Side-chain substitutions in a minibinder against a putative pterin-4-alpha-carbinolamine dehydratase

The target, a putative pterin-4-alpha-carbinolamine dehydratase from Flavobacteriia: MEKLTEVQIAEKLKALPHWTFADGYLVSTFQFNDFKECFSAMSRIAFECESHGHHPDWSNRYNRLLIKLITHDAKGVTQKDFDLAGSIEECMISKG

The starting 85-residue binder: SNYFEFPDSGKDSPYGALAIVIDVALYYAIQNGLLKSKEYEIPYDADKYTKEELLKLLKKAKKKEKDPEMKDNFQLIIEGLEKIQ

Here is the predicted structure of the unmutated complex.
Amino acid sequence: MEKLTEVQIAEKLKALPHWTFADGYLVSTFQFNDFKECFSAMSRIAFECESHGHHPDWSNRYNRLLIKLITHDAKGVTQKDFDLAGSIEECMISKG
Amino acid sequence: SNYFEFPDSGKDSPYGALAIVIDVALYYAIQNGLLKSKEYEIPYDADKYTKEELLKLLKKAKKKEKDPEMKDNFQLIIEGLEKIQ
Repeated sequence: MEKLTEVQIAEKLKALPHWTFADGYLVSTFQFNDFKECFSAMSRIAFECESHGHHPDWSNRYNRLLIKLITHDAKGVTQKDFDLAGSIEECMISKG
Repeated sequence: SNYFEFPDSGKDSPYGALAIVIDVALYYAIQNGLLKSKEYEIPYDADKYTKEELLKLLKKAKKKEKDPEMKDNFQLIIEGLEKIQ
């Protein structure tokens, strides 16, 4: 998978307004009503990661979820990162 | 407060990204008295357990959990783990 240029990343980010490009990563932060909802989202996201064959650097603190996406083998952001970011957003929309 | 970081999460795990979620779930279970700390002695290291061992722990925690939302969360992880391998 080939590393995207900054121009390509900027164009693709127009479709993901909650995501930014920082320090070589796509980055987003999500906040839930409580830990239980955050954990439920993490579980659904894990299924999407397995479906995509792609995994984030992420962290959780109570009701907050920080997600950072990069393709380590490409040493940069690729289309795989954007595909997974889109699926992550769908998990947040369908959250009950 | 619970705080978890998972750099390069699940890349080399036989459980994939569920390894991370299993670790968080079992840590929650120990902190809430659903499991004893000796039952999952290596926190953040689901990879050192077999699928059957992890399922047994998760099912035990689910059975003892009284919060229906957390029971559903445990069930979701159990179903995911059953499908991965």

The site combines a target helix, running from Phe35 to Glu50, with a strand from Asp57 to Arg61. The binder lays its first and third helices against the former and pairs its own strand with the latter. All structures and binding outcomes here are computed, not measured. Each trial modifies the reference, the best design so far. Substituted residues are the binder's, and the partners they touch are the target's.

The first trial is Tyr28Phe/Asp67Glu/Ile77Val. Tyr28 packs on Phe35, Asp67 forms a salt bridge with Lys36, and Ile77 rests on Phe39. Predicted affinity is essentially unchanged, so the starting design remains the reference. These conservative replacements keep the same partners, which probably explains the tie.

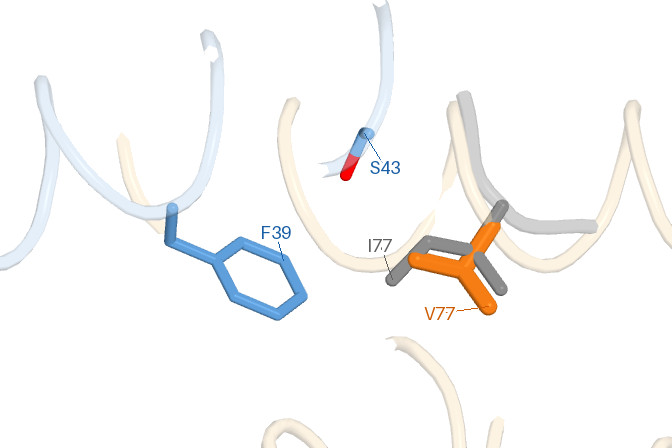
Ile77Val beside target Phe39 and Ser43, with the old side chain gray, the new one orange and target residues blue. Dashes in these pictures mark polar contacts in a single prediction; the text goes by what most predictions agree on, which may be fewer bonds.

Asn2Glu/Phe4Asp/Phe6Leu alters the N-terminal segment, where Asn2 grazes the target and Phe4 and Phe6 make backbone hydrogen bonds with Asn60 and Trp58, respectively. Computed binding goes down. None of the new residues holds a steady contact, suggesting that strand pairing depends on side chains as well as backbone.

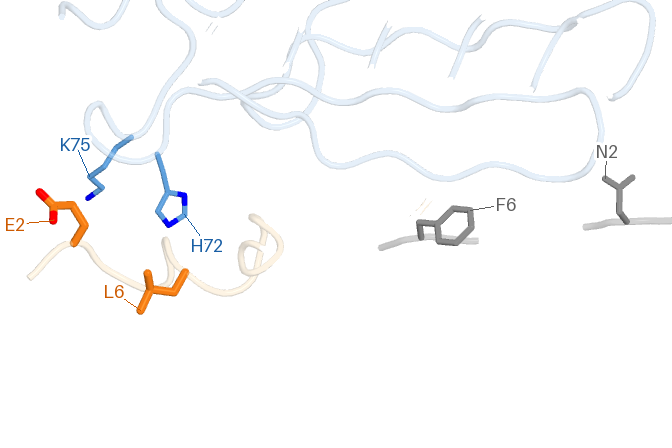
Phe6Leu and Asn2Glu with target His72 and Lys75, the old binder superimposed on the new pose.

In Asp8Ser/Ala17Ser/Leu76Arg, Asp8 lies close to the like-charged Asp57, Ala17 packs on Ala46 and Cys49, and Leu76 on Ser43 and Phe47. The modelled interface improves, and this becomes the reference. Ser8 pairs with the Trp58 backbone, Ser17 adds a hydrogen bond to His55, and Arg76 bonds to Ser43 while packing on Arg44 and Phe47. Relieved repulsion and new hydrogen bonds may both contribute.

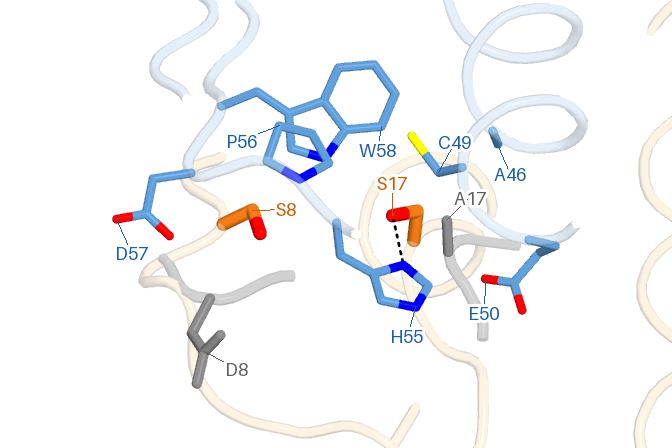
Ala17Ser and Asp8Ser among target Ala46, Cys49, Glu50 and His55 through Trp58.

Val24Tyr/Asn73Trp replaces a valine touching Phe35 and Phe39 and an asparagine touching Phe39 and Ser40. Predicted affinity decreases sharply. The binder cannot be placed with confidence, perhaps because two large rings overcrowd the surface around Phe39.

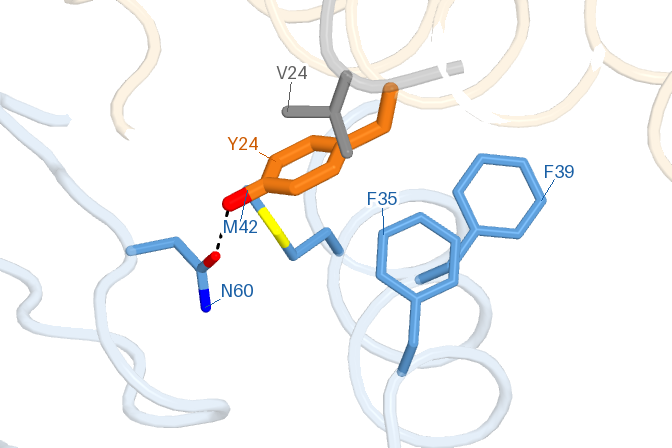
Val24Tyr with target Phe35, Phe39, Met42 and Asn60.

Next is Ser17Val/Ala25Met/Arg76Gly. Ser17 hydrogen-bonds to His55, Ala25 sits against Phe39, and Arg76 spans Ser43, Arg44 and Phe47. The variant is predicted to bind much worse, and no reliable pose emerges. Lost side-chain hydrogen bonds, crowding at position 25 and a helix loosened by glycine are all plausible causes.

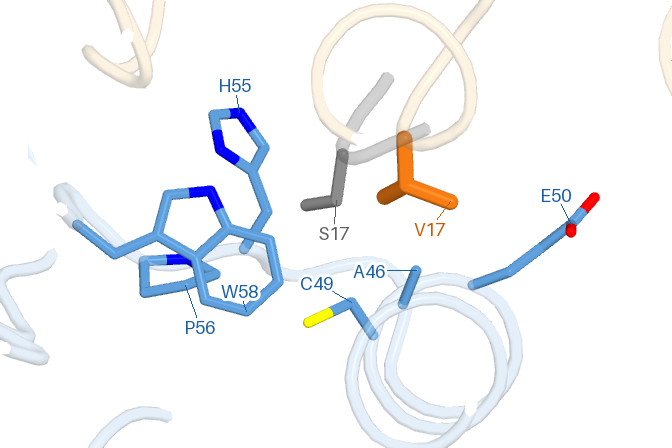
Ser17Val with target Ala46, Cys49, Glu50, His55, Pro56 and Trp58.

Ser8Phe/Val24Ala/Arg76Phe changes the serine paired with Trp58, the valine on Phe35 and Phe39, and the arginine bonded to Ser43. Computed binding drops steeply. Phe8 keeps the strand pairing, but Ala24 hardly reaches its two partners, and Phe76 packs without the hydrogen bond. Either loss could matter.

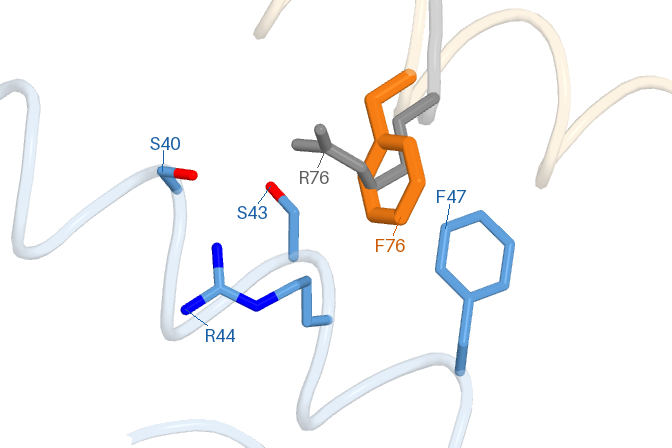
Arg76Phe against target Ser40, Ser43, Arg44 and Phe47.

In Tyr3Met/Glu69Phe, Tyr3 packs on Arg61 and Tyr62, whereas Glu69 only brushes Lys36 and Ser40. The modelled interface deteriorates. Met3 finds no lasting partner, and Phe69 lies on Lys36, Glu37 and Ser40. A ring on that polar patch may not repay the lost tyrosine packing.

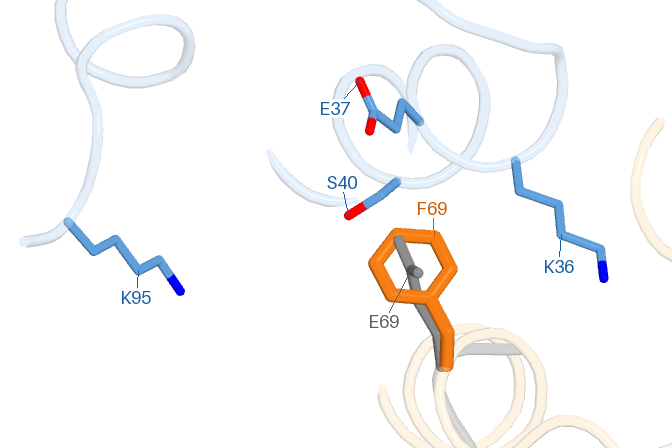
Glu69Phe near target Lys36, Glu37, Ser40 and Lys95.

Glu5Gln/Phe6Leu/Ala25Glu involves a glutamate skimming Ser59 and Asn60, the phenylalanine now backbone-paired with Asn60, and the alanine on Phe39. It is predicted to destabilize the complex severely, leaving the binding mode uncertain. Placing a carboxylate against Phe39 could be costly, as could removing the ring at position 6.

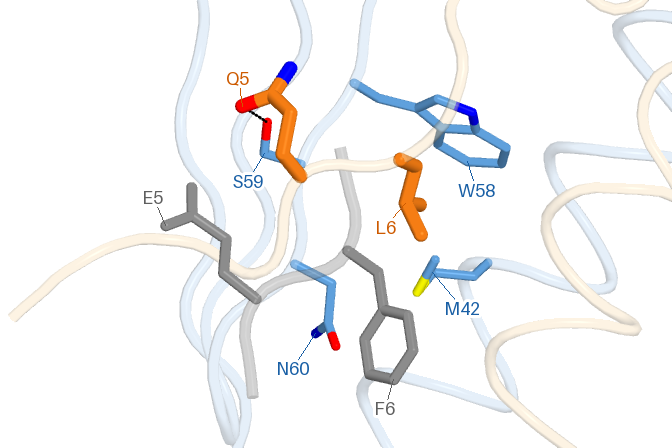
Phe6Leu and Glu5Gln beside target Met42, Trp58, Ser59 and Asn60.

For Lys11Tyr/Ile20Leu/Glu69Ile, Lys11 has no steady partner in the reference, Ile20 packs on Met42 and Trp58, and Glu69 is marginal near Lys36. Predicted affinity increases, making this the new reference. Tyr11 packs on His72, Leu20 extends its contacts to Ser59, and Ile69 rests on Lys36. The added packing is a likely reason, though the three contributions cannot be separated.

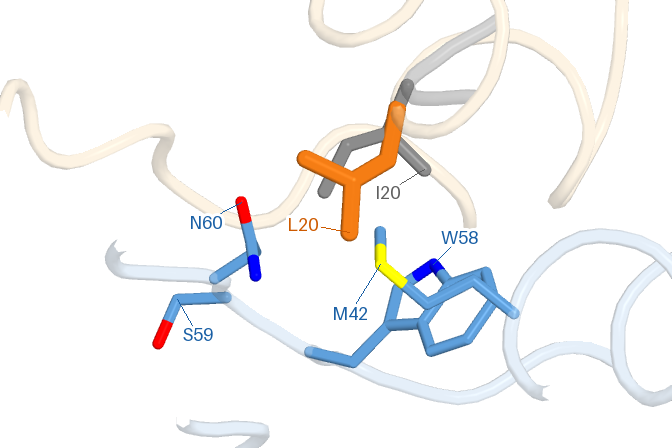
Ile20Leu with target Met42, Trp58, Ser59 and Asn60.

Phe6Leu/Val21Leu/Ala25Trp takes in the residue paired with Asn60, a valine enclosed by Phe39, Met42, Ser43 and Trp58, and the alanine on Phe39. Computed binding falls a long way, with no dependable placement of the binder. The first helix probably lacks room for the extra bulk, although Phe6Leu confounds that reading.

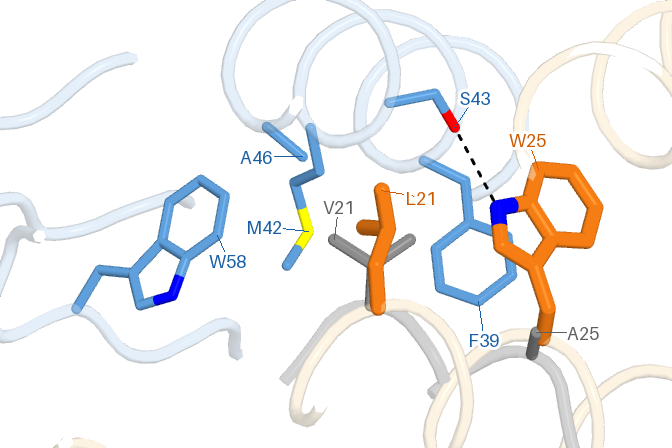
Val21Leu and Ala25Trp with target Phe39, Met42, Ser43, Ala46 and Trp58.

In Pro7Arg/Asn73Gly, Pro7 lightly touches Trp58 and Ser59, while Asn73 packs on Phe39 and hydrogen-bonds to Ser40. The pair is predicted to stabilize the complex and joins the reference. Arg7 packs on Ser59, Gly73 makes little contact, and binder Met70 now reaches target Phe35. Removing proline may regularize the strand, and glycine may let the helix settle closer.

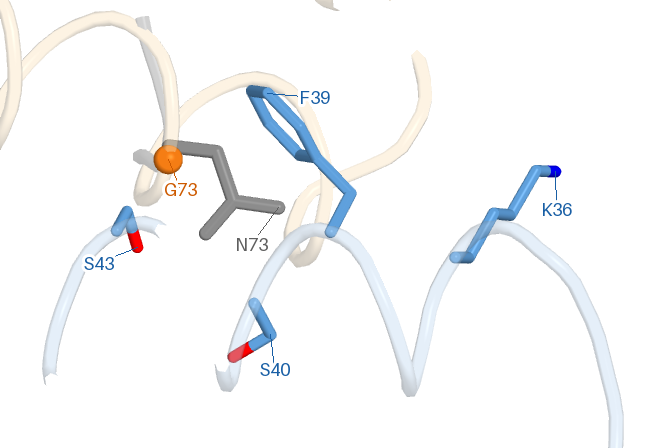
Asn73Gly opposite target Lys36, Phe39, Ser40 and Ser43.

Ser8Leu/Ala25Glu revisits the backbone partner of Trp58 and the alanine on Phe39. Predicted affinity decreases greatly. Both contacts persist, while binder Leu18 and Ile69 lose their packing on target Ala46 and Lys36. The contacts explain little, but a charge buried against Phe39 is a reasonable suspect.

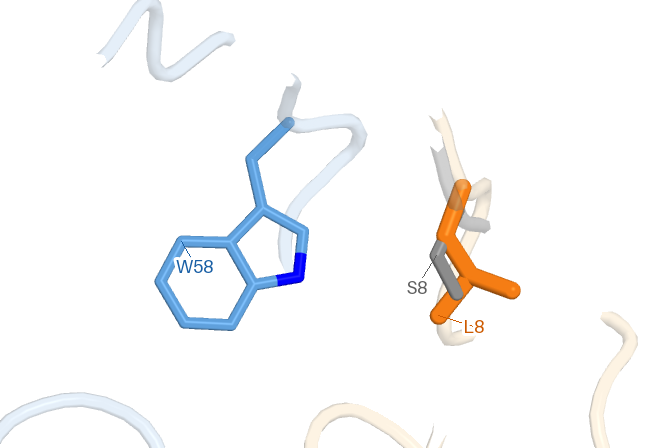
Ser8Leu beside target Trp58.

With Tyr11Leu/Tyr28Phe/Asp67Gln, the outgoing residues are a tyrosine that packs on and hydrogen-bonds to His72, another on Phe35, and the aspartate bridging to Lys36. Computed binding holds about level, and the reference stays. All three replacements keep their packing, so the two lost polar interactions seem dispensable, unless a new salt bridge from binder Glu5 to target Arg61 compensates.

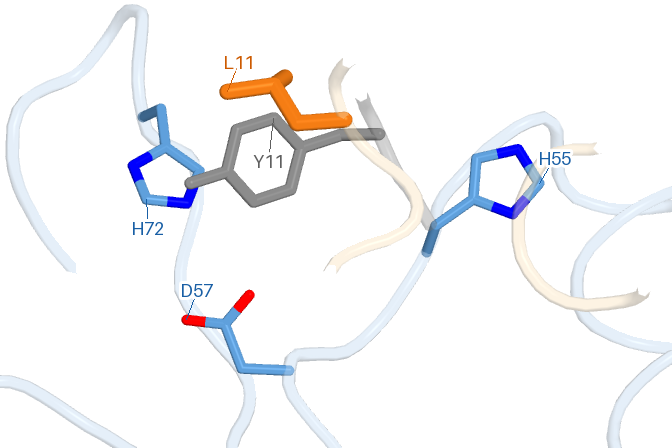
Tyr11Leu near target His55, Asp57 and His72.

Tyr11Glu/Ser17Glu/Arg76Asn replaces the partner of His72, the serine tucked between Ala46, Cys49, His55 and Trp58, and the arginine across Ser43, Arg44 and Phe47. The modelled interface deteriorates markedly. Glu11 lets go of His72, and Asn76 keeps the Ser43 bond but misses Arg44. Glu17 bonds to His55 and Trp58, yet confining a charge near Glu50 may cost more than those bonds return.

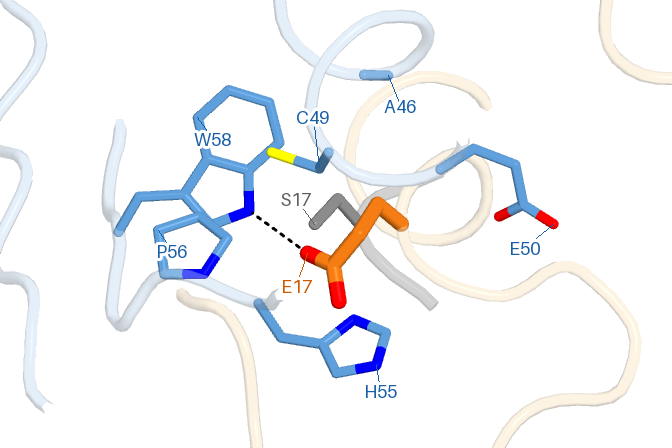
Ser17Glu among target Ala46, Cys49, Glu50, His55, Pro56 and Trp58.

In Glu5Val/Val24Ile, Glu5 skirts Ser59 through Arg61, and Val24 packs on Phe35 and Asn60. The design is predicted to bind worse. Val5 gains packing on Arg61 and Ile24 on Met42, so the contacts do not account for the decline.

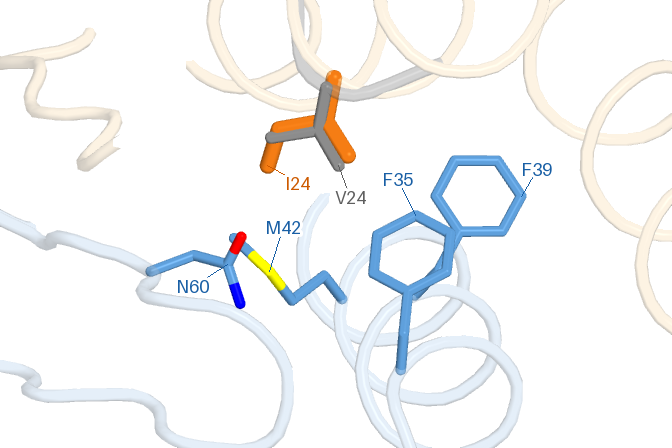
Val24Ile with target Phe35, Phe39, Met42 and Asn60.

Tyr15Phe/Asp67Glu changes a tyrosine at the fringe of Glu50 and the aspartate paired with Lys36. Predicted affinity stays much the same, and neither substitution is kept. Phe15 remains peripheral and Glu67 preserves the salt bridge, so little has apparently changed.

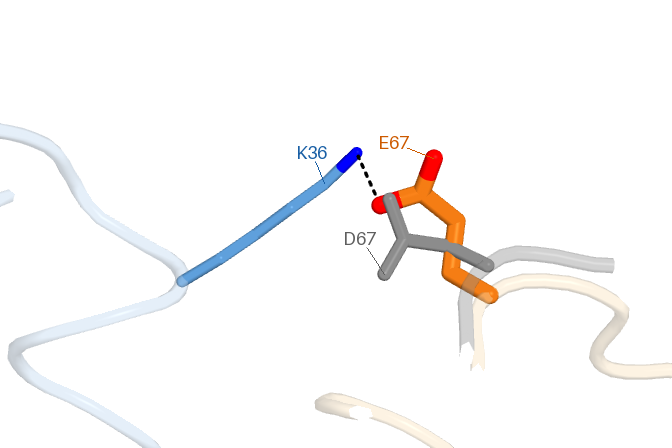
Asp67Glu beside target Lys36.

The best design overall carries Pro7Arg/Asp8Ser/Lys11Tyr/Ala17Ser/Ile20Leu/Glu69Ile/Asn73Gly/Leu76Arg. It is predicted to bind far better than the starting design, with a confidently modelled interface.

Its sequence: SNYFEFRSSGYDSPYGSLALVIDVALYYAIQNGLLKSKEYEIPYDADKYTKEELLKLLKKAKKKEKDPIMKDGFQRIIEGLEKIQ

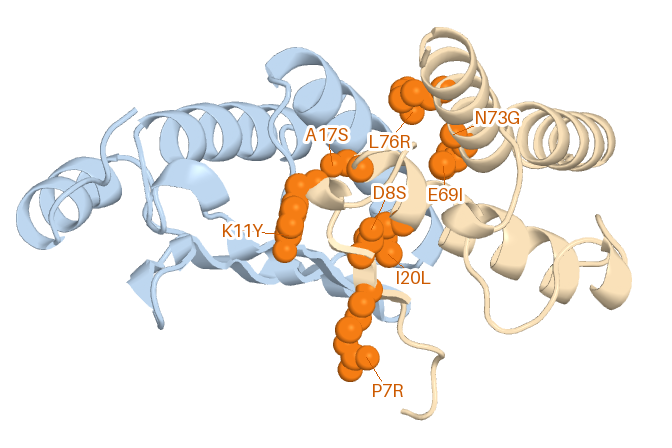
The final complex, with the target pale blue, the binder pale orange and side chains that differ from the start as orange spheres.

The predictions favor a binder that pairs a strand with target Pro56 through Asn60 and fits compact hydrophobic side chains against target Phe35, Phe39, Met42 and Trp58. Because substitutions came in groups, preferences at single positions are inferences. On the binder's strand, they point to Phe6, a non-proline residue such as Arg7, and a small, neutral Ser8. In its first helix, they favor Ser17 for hydrogen bonding to target His55, followed by Leu20, Val21, Val24 and Ala25.

Around that core, the favored binder has tyrosine or leucine at 11 against target His72, isoleucine at 69 against target Lys36, little bulk at 73, and an arginine at 76 that both packs and bonds to target Ser43. Binder positions 15, 28, 67 and 77 appear to tolerate conservative changes. The things to avoid are those found in variants predicted to bind worse: leucine at 6, large hydrophobic residues at 8, glutamate or valine at 17, resizing Val24, and anything larger than alanine at 25.